The target is an RNA-binding S4 domain-containing protein from the FCB group.

Target sequence: MMRLDLYLKRCCLTKQRSEAKRACDNGIVEVDGQTAKAGRPVKVGQRLSISFLDQYLEVEITGLPMRNVSKTDARTYYEILRDDEREATDF

Starting nanobody, numbered sequentially along the chain: QVQLVESGGGSVQAGGSLRLSCAASGQTGGIYVFGWFRQAPGKEREGVAALDTIFGRTYYADSVKGRFTVSLDNAKNTVYLQMNSLKPEDTALYYCAALYYTRGSGLRPEDFAYWGQGTQVTVSA

Here is the predicted structure of the unmutated complex.
């Protein structure tokens, strides 16, 4: 198992681990439909969602990277289930 | 409670530049989005620019895209609006605003919980 914030960072779903922590603290990140703290352990088969202001992203965890990986290689560790554009950014 | 104080407004000729500042104080750690809005006499308040403080994503109204830049200094809890290539139609009272995350939050004025008093920008032909 791997901490949620480390997974987010290593999979390039966030740029930095601190960014992942702030997103979790604000309730932006959910695991299996529940708000999750940065230290929550994650595993293969779980669903992860991130509610960006302009994008709703939902992925299934398919692997746990044991080290930092490139953005291209990071895509092999999850499968995109939803990637919806949000119209919240219209003023 | 959050307090927002704008500064940096003034008068410039068309083609000029101004930088607005918005100093945030109080319980600022929960702010998700800083926004800049403006209101000209007889018009409705409209969105200008916004910055997502968590992911660093920025958003601009079409009318200002490429001319205005929003940025944040986390150490000073101050958000800036750099306004270049100013036009007379940019003349307005400019407001800083802040929003906490809720599910479904957007960038409309009604989404923002905290507002500054405004700073006047006047652009002459």
């Amino acid at each position: 198992m791997m901490r949620l914030d480390l997974y987010l960072k290593r999979c390039c779903l966030t740029k930095q681990r601190s960014e992942a922590k702030r997103a979790c603290d604000n309730g932006i990140v959910e695991v299996d439909g529940q708000t999750a703290k940065a230290g929550r352990p994650v595993k293969v088969g779980q669903r992860l969602s991130i509610s960006f202001l302009d994008q709703y992203l939902e992925v299934e965890i398919t692997g746990l990277p044991m080290r930092n990986v490139s953005k291209t290689d990071a895509r092999t560790y999850y499968e995109i289930l939803r990637d919806d554009e949000r119209e919240a950014t219209d003023f | 409670q959050v307090q927002l104080v704008e500064s940096g407004g003034g008068s410039v000729q068309a083609g000029g530049s101004l930088r607005l500042s918005c100093a945030a104080s109080g319980q600022t750690g929960g702010i998700y989005v800083f926004g800049w809005f403006r209101q000209a006499p007889g018009k409705e308040r409209e969105g200008v620019a916004a910055l997502d403080t968590i992911f660093g994503r920025t958003y601009y109204a079409d009318s200002v895209k490429g001319r205005f830049t929003v940025s944040l200094d986390n150490a000073k809890n101050t958000v800036y609006l750099q306004m270049n290539s100013l036009k007379p139609e940019d003349t307005a009272l400019y407001y800083c605003a802040a929003l906490y995350y809720t599910r479904g939050s957007g960038l409309r004025p009604e989404d923002f919980a905290y507002w500054g008093q405004g700073t006047q920008v006047t652009v002459s032909a």

Every structure here is computed, and each change in binding is a prediction from the modelled interface rather than a measurement.

## Variant 1

After the binder swaps Val33Tyr, Tyr59Gly, Tyr101Thr and Ser105Tyr, predicted affinity is about level with the starting design. Gly59 in CDR2 gives up a hydrogen bond to target Asp54, and Thr101 in CDR3 leaves target Gly27 and Ile28. The pose shifts, and the new tyrosines at 33 and 105 rest against target Leu53 and Arg86, perhaps compensating. The starting design remains the current lead.

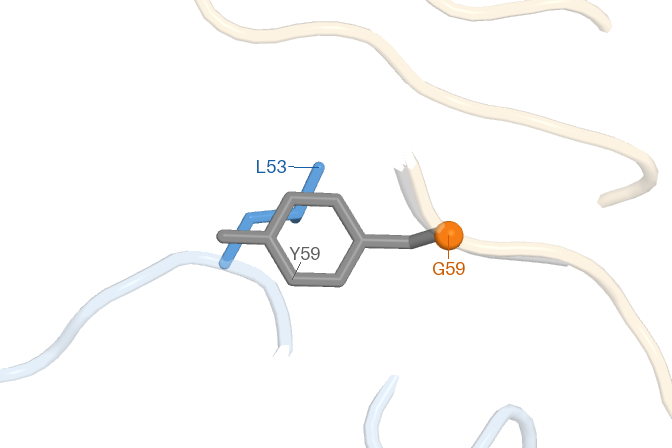
Tyr59Gly near target Leu53, with the old binder overlaid on the new pose, the old side chain gray, the new orange and target residues blue. Here and below, any dashes link polar atoms that lie close in one sampled model; some don't hold up in repeat predictions, and the text doesn't count them.

## Variant 2

On this prediction, Ser105Thr and Pro109Glu in CDR3 would make binding weaker. Binder residue 105 loses its backbone hydrogen bond to target Arg86, and binder Leu107 loses another to target Ala88. Residue 109 makes no steady contact in either form. The loop seems less well anchored, and neither swap is kept.

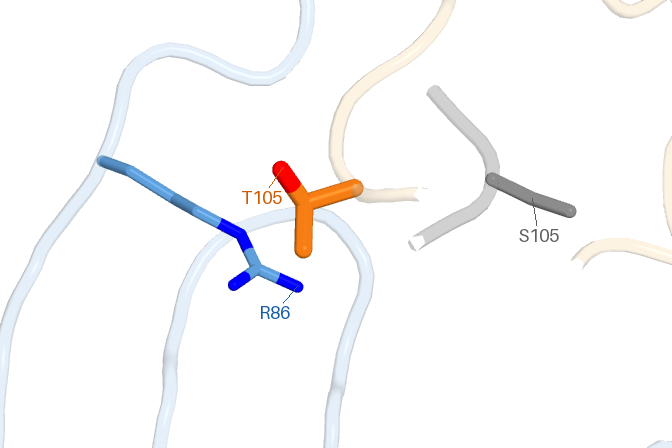
Ser105Thr beside target Arg86, with the old binder overlaid on the new pose.

## Variant 3

With Gly29Ser, Gly30Asn and Ser105Thr, the binder is expected to bind less tightly. The new CDR1 residues only graze target Arg22 and Asn26. Thr105 again lacks the bond to target Arg86, and binder Tyr32 loses its bond to the backbone of target Leu53. Little replaces these links, and the current lead stays.

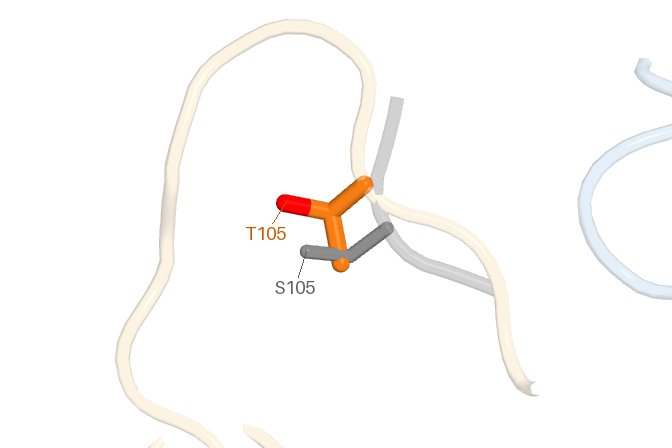
Ser105Thr, with no target residue close enough to draw.

## Variant 4

The variant with Tyr32Phe, Ile54Asp, Gly104Phe and Leu107Phe should, by prediction, bind far less tightly than the current lead. It has no reliable pose, so only the old contacts offer clues. Phe32 lacks the hydroxyl that could bond to target Leu53's backbone, and Asp54 puts charge where isoleucine lay against target Arg22, Ala23 and Asn26. Either might contribute, and all four swaps are dropped.

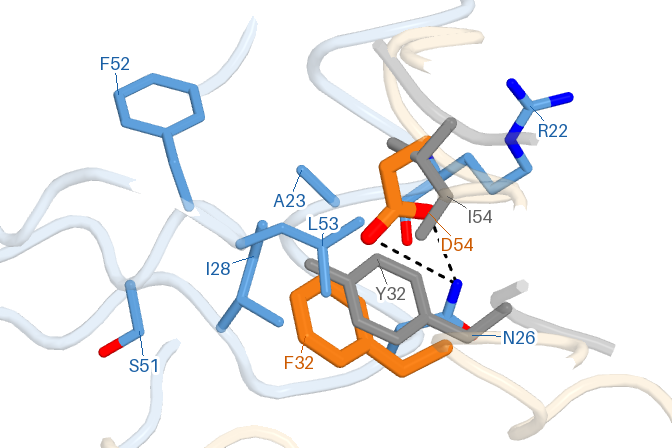
Ile54Asp and Tyr32Phe with target Arg22, Ala23, Asn26, Ile28 and Leu53.

## Variant 5

Ile54Val, Ser105Tyr and Leu107Ser bring a predicted loss in affinity. Val54 keeps most of isoleucine's contacts, but Tyr105 loses the bond to target Arg86. Binder Leu107 had nestled against target Leu53, Thr89 and Phe91, whereas small, polar serine retains only Phe91. Reduced hydrophobic contact is a plausible cost, and the current lead stands.

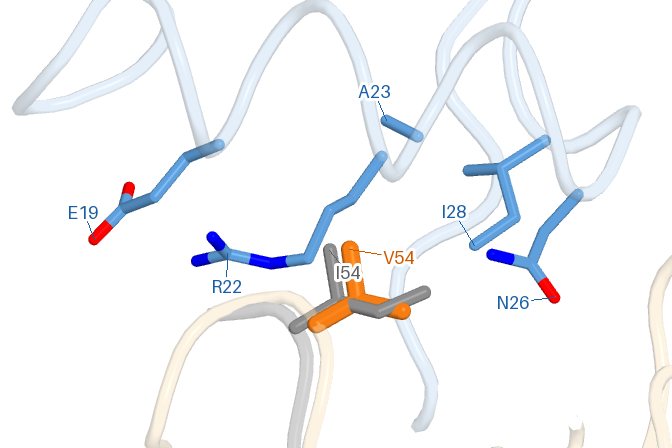
Ile54Val among target Glu19, Arg22, Ala23, Asn26 and Ile28.

## Variant 6

Ala50Leu and Gly106Glu would, in the model, weaken binding. Leu50 in CDR2 reaches beyond target Phe91 to Leu53, Ala88 and Thr89, while Glu106 finds no steady partner. Meanwhile binder Tyr32 loses its bond to target Leu53, and binder Leu107 leaves target Thr89. These losses may outweigh the added packing, and the pair is set aside.

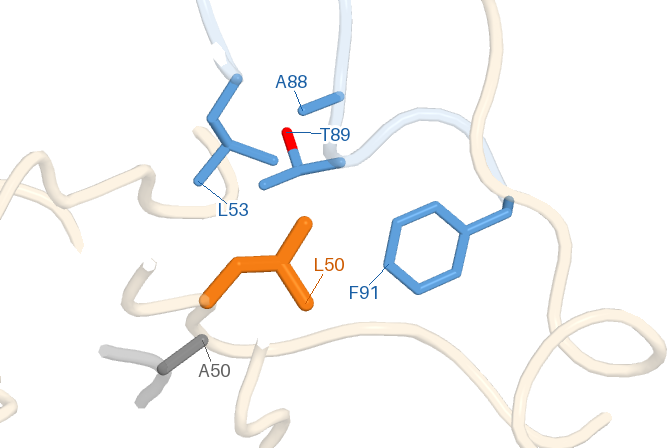
Ala50Leu against target Leu53, Ala88, Thr89 and Phe91.

## Variant 7

With Thr53Met, Phe55Tyr, Tyr59Phe and Arg108Gln, much looser binding is expected. Binder Phe55 had sat among target Glu19, Ala23, Ile28 and Phe52, but tyrosine moves to Leu13, Thr14 and Lys15. Its hydroxyl may suit the largely nonpolar original site poorly. Phe59 also loses the bond to target Asp54, although Met53 gains packing on target Arg22 and Gln108 still bonds to target Asp90. Nothing is carried forward.

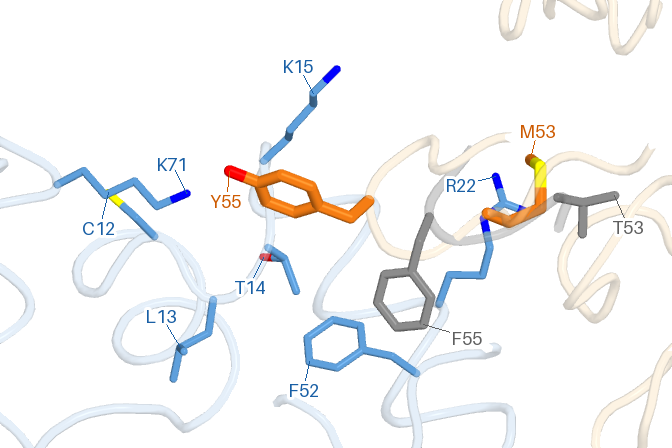
Phe55Tyr and Thr53Met with target Leu13, Thr14, Lys15, Arg22 and Phe52.

## Variant 8

The Gly30Ile, Arg103Ser and Arg108Ser variant is predicted to bind less tightly than the current lead. None of the new residues holds a steady contact. The short serines lose a salt bridge to target Glu30 and a hydrogen bond to target Asp90's backbone, and neighboring CDR3 bonds disappear too. Losing these together probably loosens the loop, and the swaps are discarded.

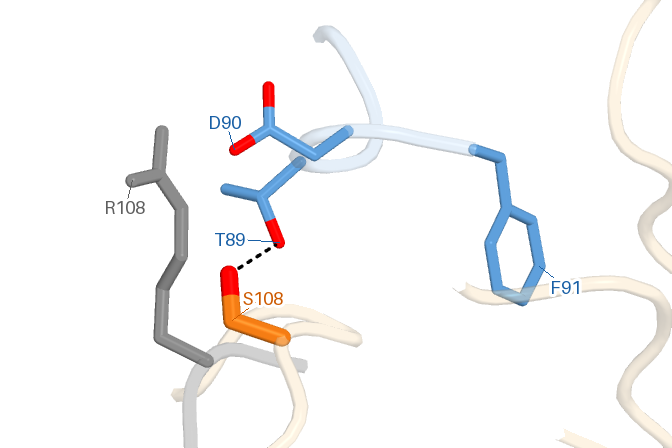
Arg108Ser near target Thr89, Asp90 and Phe91.

## Variant 9

After Tyr32Thr, Ala50Arg and Arg108Lys, the binder shows a large predicted loss in affinity. The model cannot place it confidently. Thr32 removes a ring that touched target Ile28 and Leu53, and Arg50 brings a long, charged chain to a site facing target Phe91. Both are plausible liabilities, though neither is isolated. The current lead is unchanged.

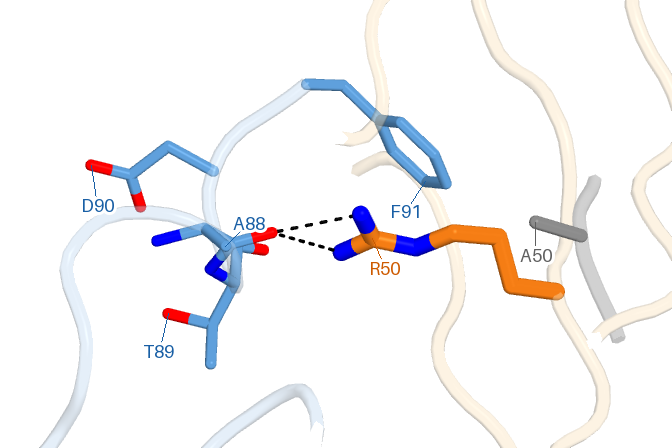
Ala50Arg with target Ala88, Thr89, Asp90 and Phe91.

## Variant 10

On this prediction, Gly29Ser, Arg57Lys and Gly106Glu would make binding stronger. Lys57 in CDR2 keeps the salt bridge to target Asp54 but drops contacts with target Phe52 and Gln55, and the other new residues have no steady partners. Elsewhere, binder Val33 meets target Leu53 and binder Tyr101 bonds to target Ser51, while other contacts lapse. The contacts do not clearly explain the gain. This variant becomes the current lead.

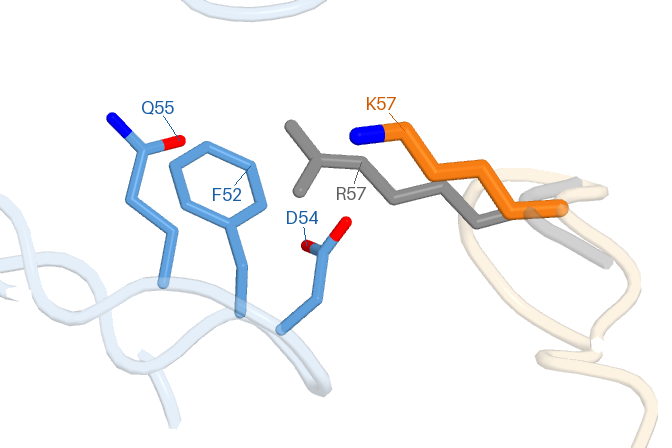
Arg57Lys beside target Phe52, Asp54 and Gln55.

## Variant 11

With Tyr32Phe, Thr53Gln, Tyr59Val and Leu107Phe, the binder is expected to bind less tightly. In a shifted pose, Gln53 gains a backbone bond to target Arg22 and Phe107 touches more of the target. However, removing the tyrosines costs hydrogen bonds to target Leu53 and Asp54, which the extra packing may not repay. The current lead holds.

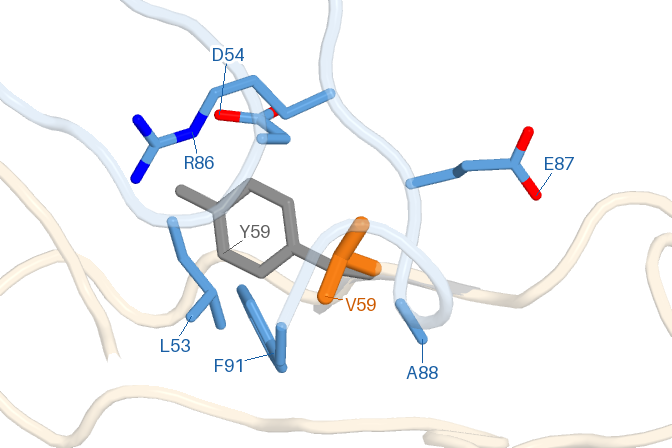
Tyr59Val near target Leu53, Asp54, Ala88 and Phe91, with the old binder overlaid on the new pose.

## Variant 12

The variant with Ala50Leu, Leu51Ala, Lys57Arg and Ser105Thr should bind more tightly than the current lead, the model predicts. The pose shifts, with Leu50 spanning target Leu53 and Phe91 and Ala51 just brushing Leu53. Arg57 regains target Phe52 and Gln55. Thr105 meets target Tyr56 and pairs backbones with target Glu87. Leu50 and Thr105 both appeared in earlier setbacks, so their value probably depends on their surroundings. All four swaps are kept.

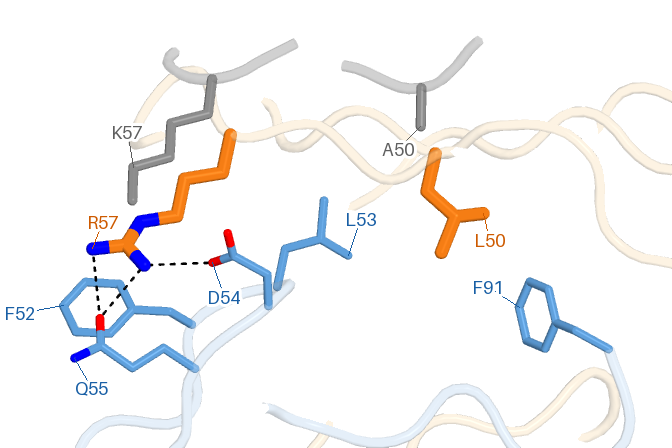
Lys57Arg and Ala50Leu with target Phe52, Leu53, Asp54, Gln55 and Phe91.

## Variant 13

Ile31Thr, Thr53Met, Tyr100Asn and Glu106Pro produce a steep predicted drop in affinity. As the pose moves, binder positions 53, 100 and 106 lose backbone hydrogen bonds to target Arg22, Asn26 and Arg86, respectively. Proline removes a like-charge approach to target Glu87 and adds packing, but it also constrains the loop and lacks an amide hydrogen. The lost bonds may matter more, and none of the swaps survives.

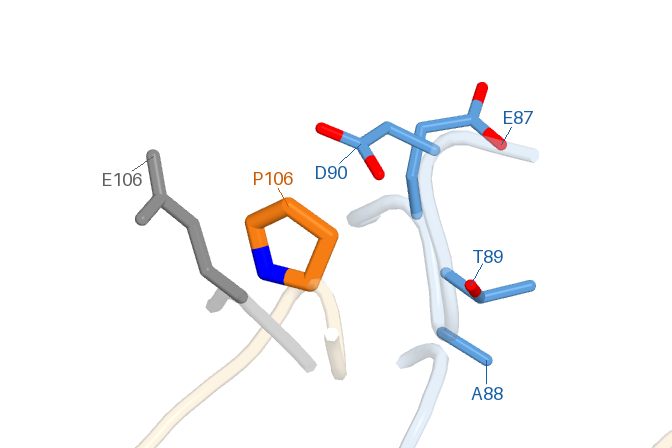
Glu106Pro near target Glu87, Thr89 and Asp90, with the old binder overlaid on the new pose.

## Variant 14

Arg103Asn and Pro109Ile would strengthen the modelled binding. Asn103 gives up the salt bridge to target Glu30 but still touches it and keeps a backbone bond to target Arg86. Ile109 makes less contact than proline did. The benefit may be indirect, since binder Leu107 and framework Gly47 gain backbone bonds to target Thr89 and Asp90, respectively. This becomes the current lead.

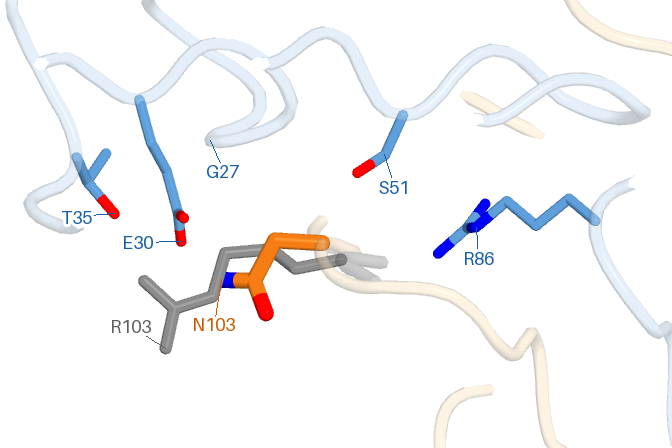
Arg103Asn among target Glu30, Thr35 and Arg86.

## Variant 15

With Ile54Arg, Thr58Tyr, Asn103Tyr and Gly104His, binding is expected to be far weaker. No trustworthy pose emerges. Arg54 would put positive charge beside target Arg22, and histidine might crowd the spot where binder Gly104 bonds through its backbone to target Ser51 and Arg86. These explanations remain tentative, and the current lead stays.

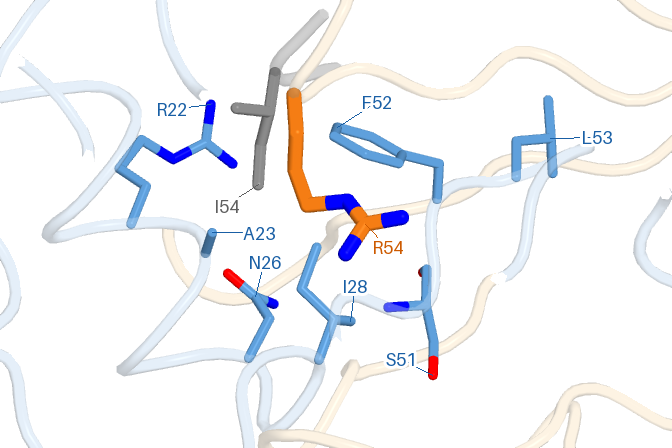
Ile54Arg laid onto the earlier pose, near target Arg22, Ala23, Asn26 and Ile28.

## Variant 16

The Leu50Ala, Gly104Ser and Ile109Glu variant is predicted to bind less tightly than the current lead. Ala50 still touches target Leu53 and Phe91, and Glu109 gains a backbone bond to target Asp90. Ser104, however, loses glycine's bonds to target Ser51 and Arg86, suggesting that even a small side chain fits poorly there. The swaps are dropped.

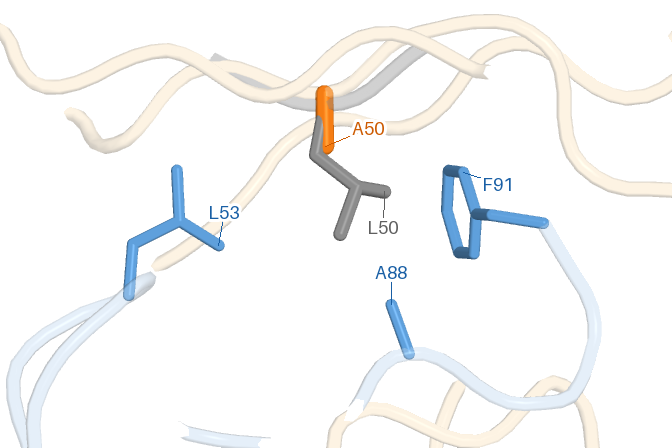
Leu50Ala facing target Leu53, Ala88 and Phe91.

## Variant 17

After Phe55Val, Tyr101Phe, Thr102Arg and Thr105Ser, predicted affinity falls sharply. Val55 cannot match the ring's reach and loses target Thr14, Ala23 and Ile28. In CDR3, Phe101 leaves target Asn26, Arg102 loses bonds to target Asn26 and Arg86, and Ser105 loses target Tyr56 and Glu87. The damage is probably shared between both loops, and the current lead is retained.

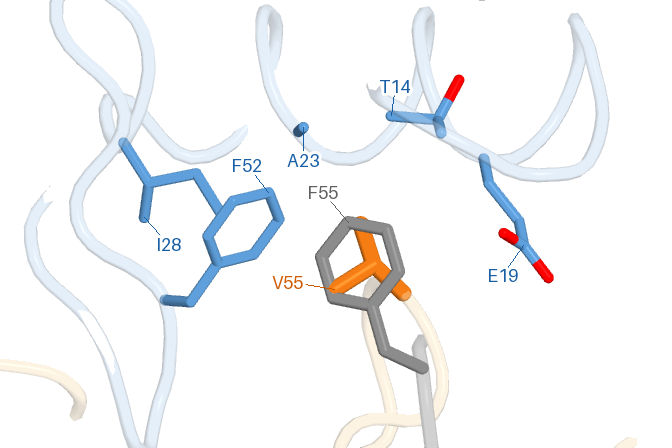
Phe55Val with target Thr14, Glu19, Ala23, Ile28 and Phe52.

## Variant 18

On this prediction, Ile54Met and Glu110Lys would make binding much weaker. Met54 leaves target Glu19 for Ala23, Asn26 and Ile28, and Lys110 removes a like-charge pairing with target Asp90 without gaining a partner. Binder Phe55 also loses target Glu19, and binder Gly47 loses its bond to target Asp90. These changes do not readily explain so large a drop. Neither swap is kept.

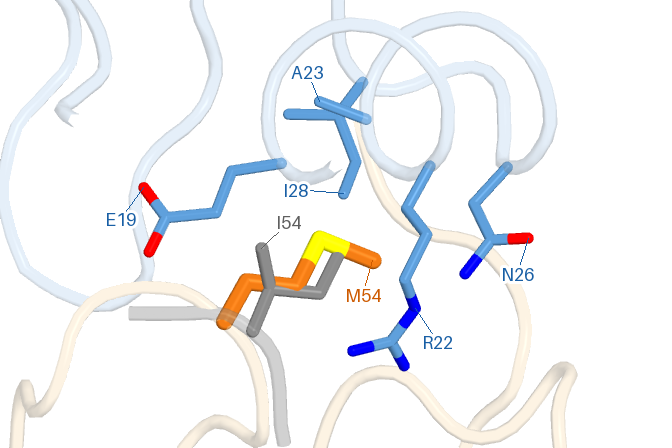
Ile54Met among target Glu19, Arg22, Ala23, Asn26 and Ile28.

## What the predictions favor

The best design is variant 14, with a confidently modelled interface and far stronger predicted binding than the start. It carries Gly29Ser, Ala50Leu, Leu51Ala, Arg103Asn, Ser105Thr, Gly106Glu and Pro109Ile, with Arg57 restored.

Final sequence: QVQLVESGGGSVQAGGSLRLSCAASGQTSGIYVFGWFRQAPGKEREGVALADTIFGRTYYADSVKGRFTVSLDNAKNTVYLQMNSLKPEDTALYYCAALYYTNGTELRIEDFAYWGQGTQVTVSA

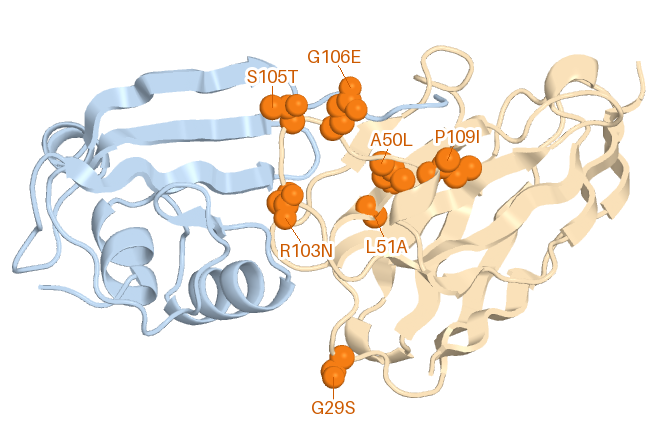
The final complex, with the target pale blue, the binder pale orange and side chains that differ from the start as orange spheres.

Because the swaps came in groups, preferences at single positions are inferences. The predictions favor hydrophobic side chains against the target's helical face and nearby strands: binder Ile54 beside target Glu19 and Arg22, Phe55 against target Ala23, Ile28 and Phe52, and Leu50 across target Leu53 and Phe91. Binder Tyr32 supplies both a ring for target Ile28 and a hydrogen bond to the Leu53 backbone. Position 57 suits a positive charge facing target Asp54, with arginine also reaching target Gln55.

In CDR3, the predictions favor residues that preserve backbone hydrogen bonds to target Asn26, Ser51, Arg86, Glu87 and Thr89, notably binder Thr102, Gly104, Thr105 and Leu107. The salt bridge to target Glu30 appears dispensable. They argue against charge at binder position 54, a hydroxyl or smaller side chain at 55, any side chain at 104, and replacing Tyr32 or Leu107.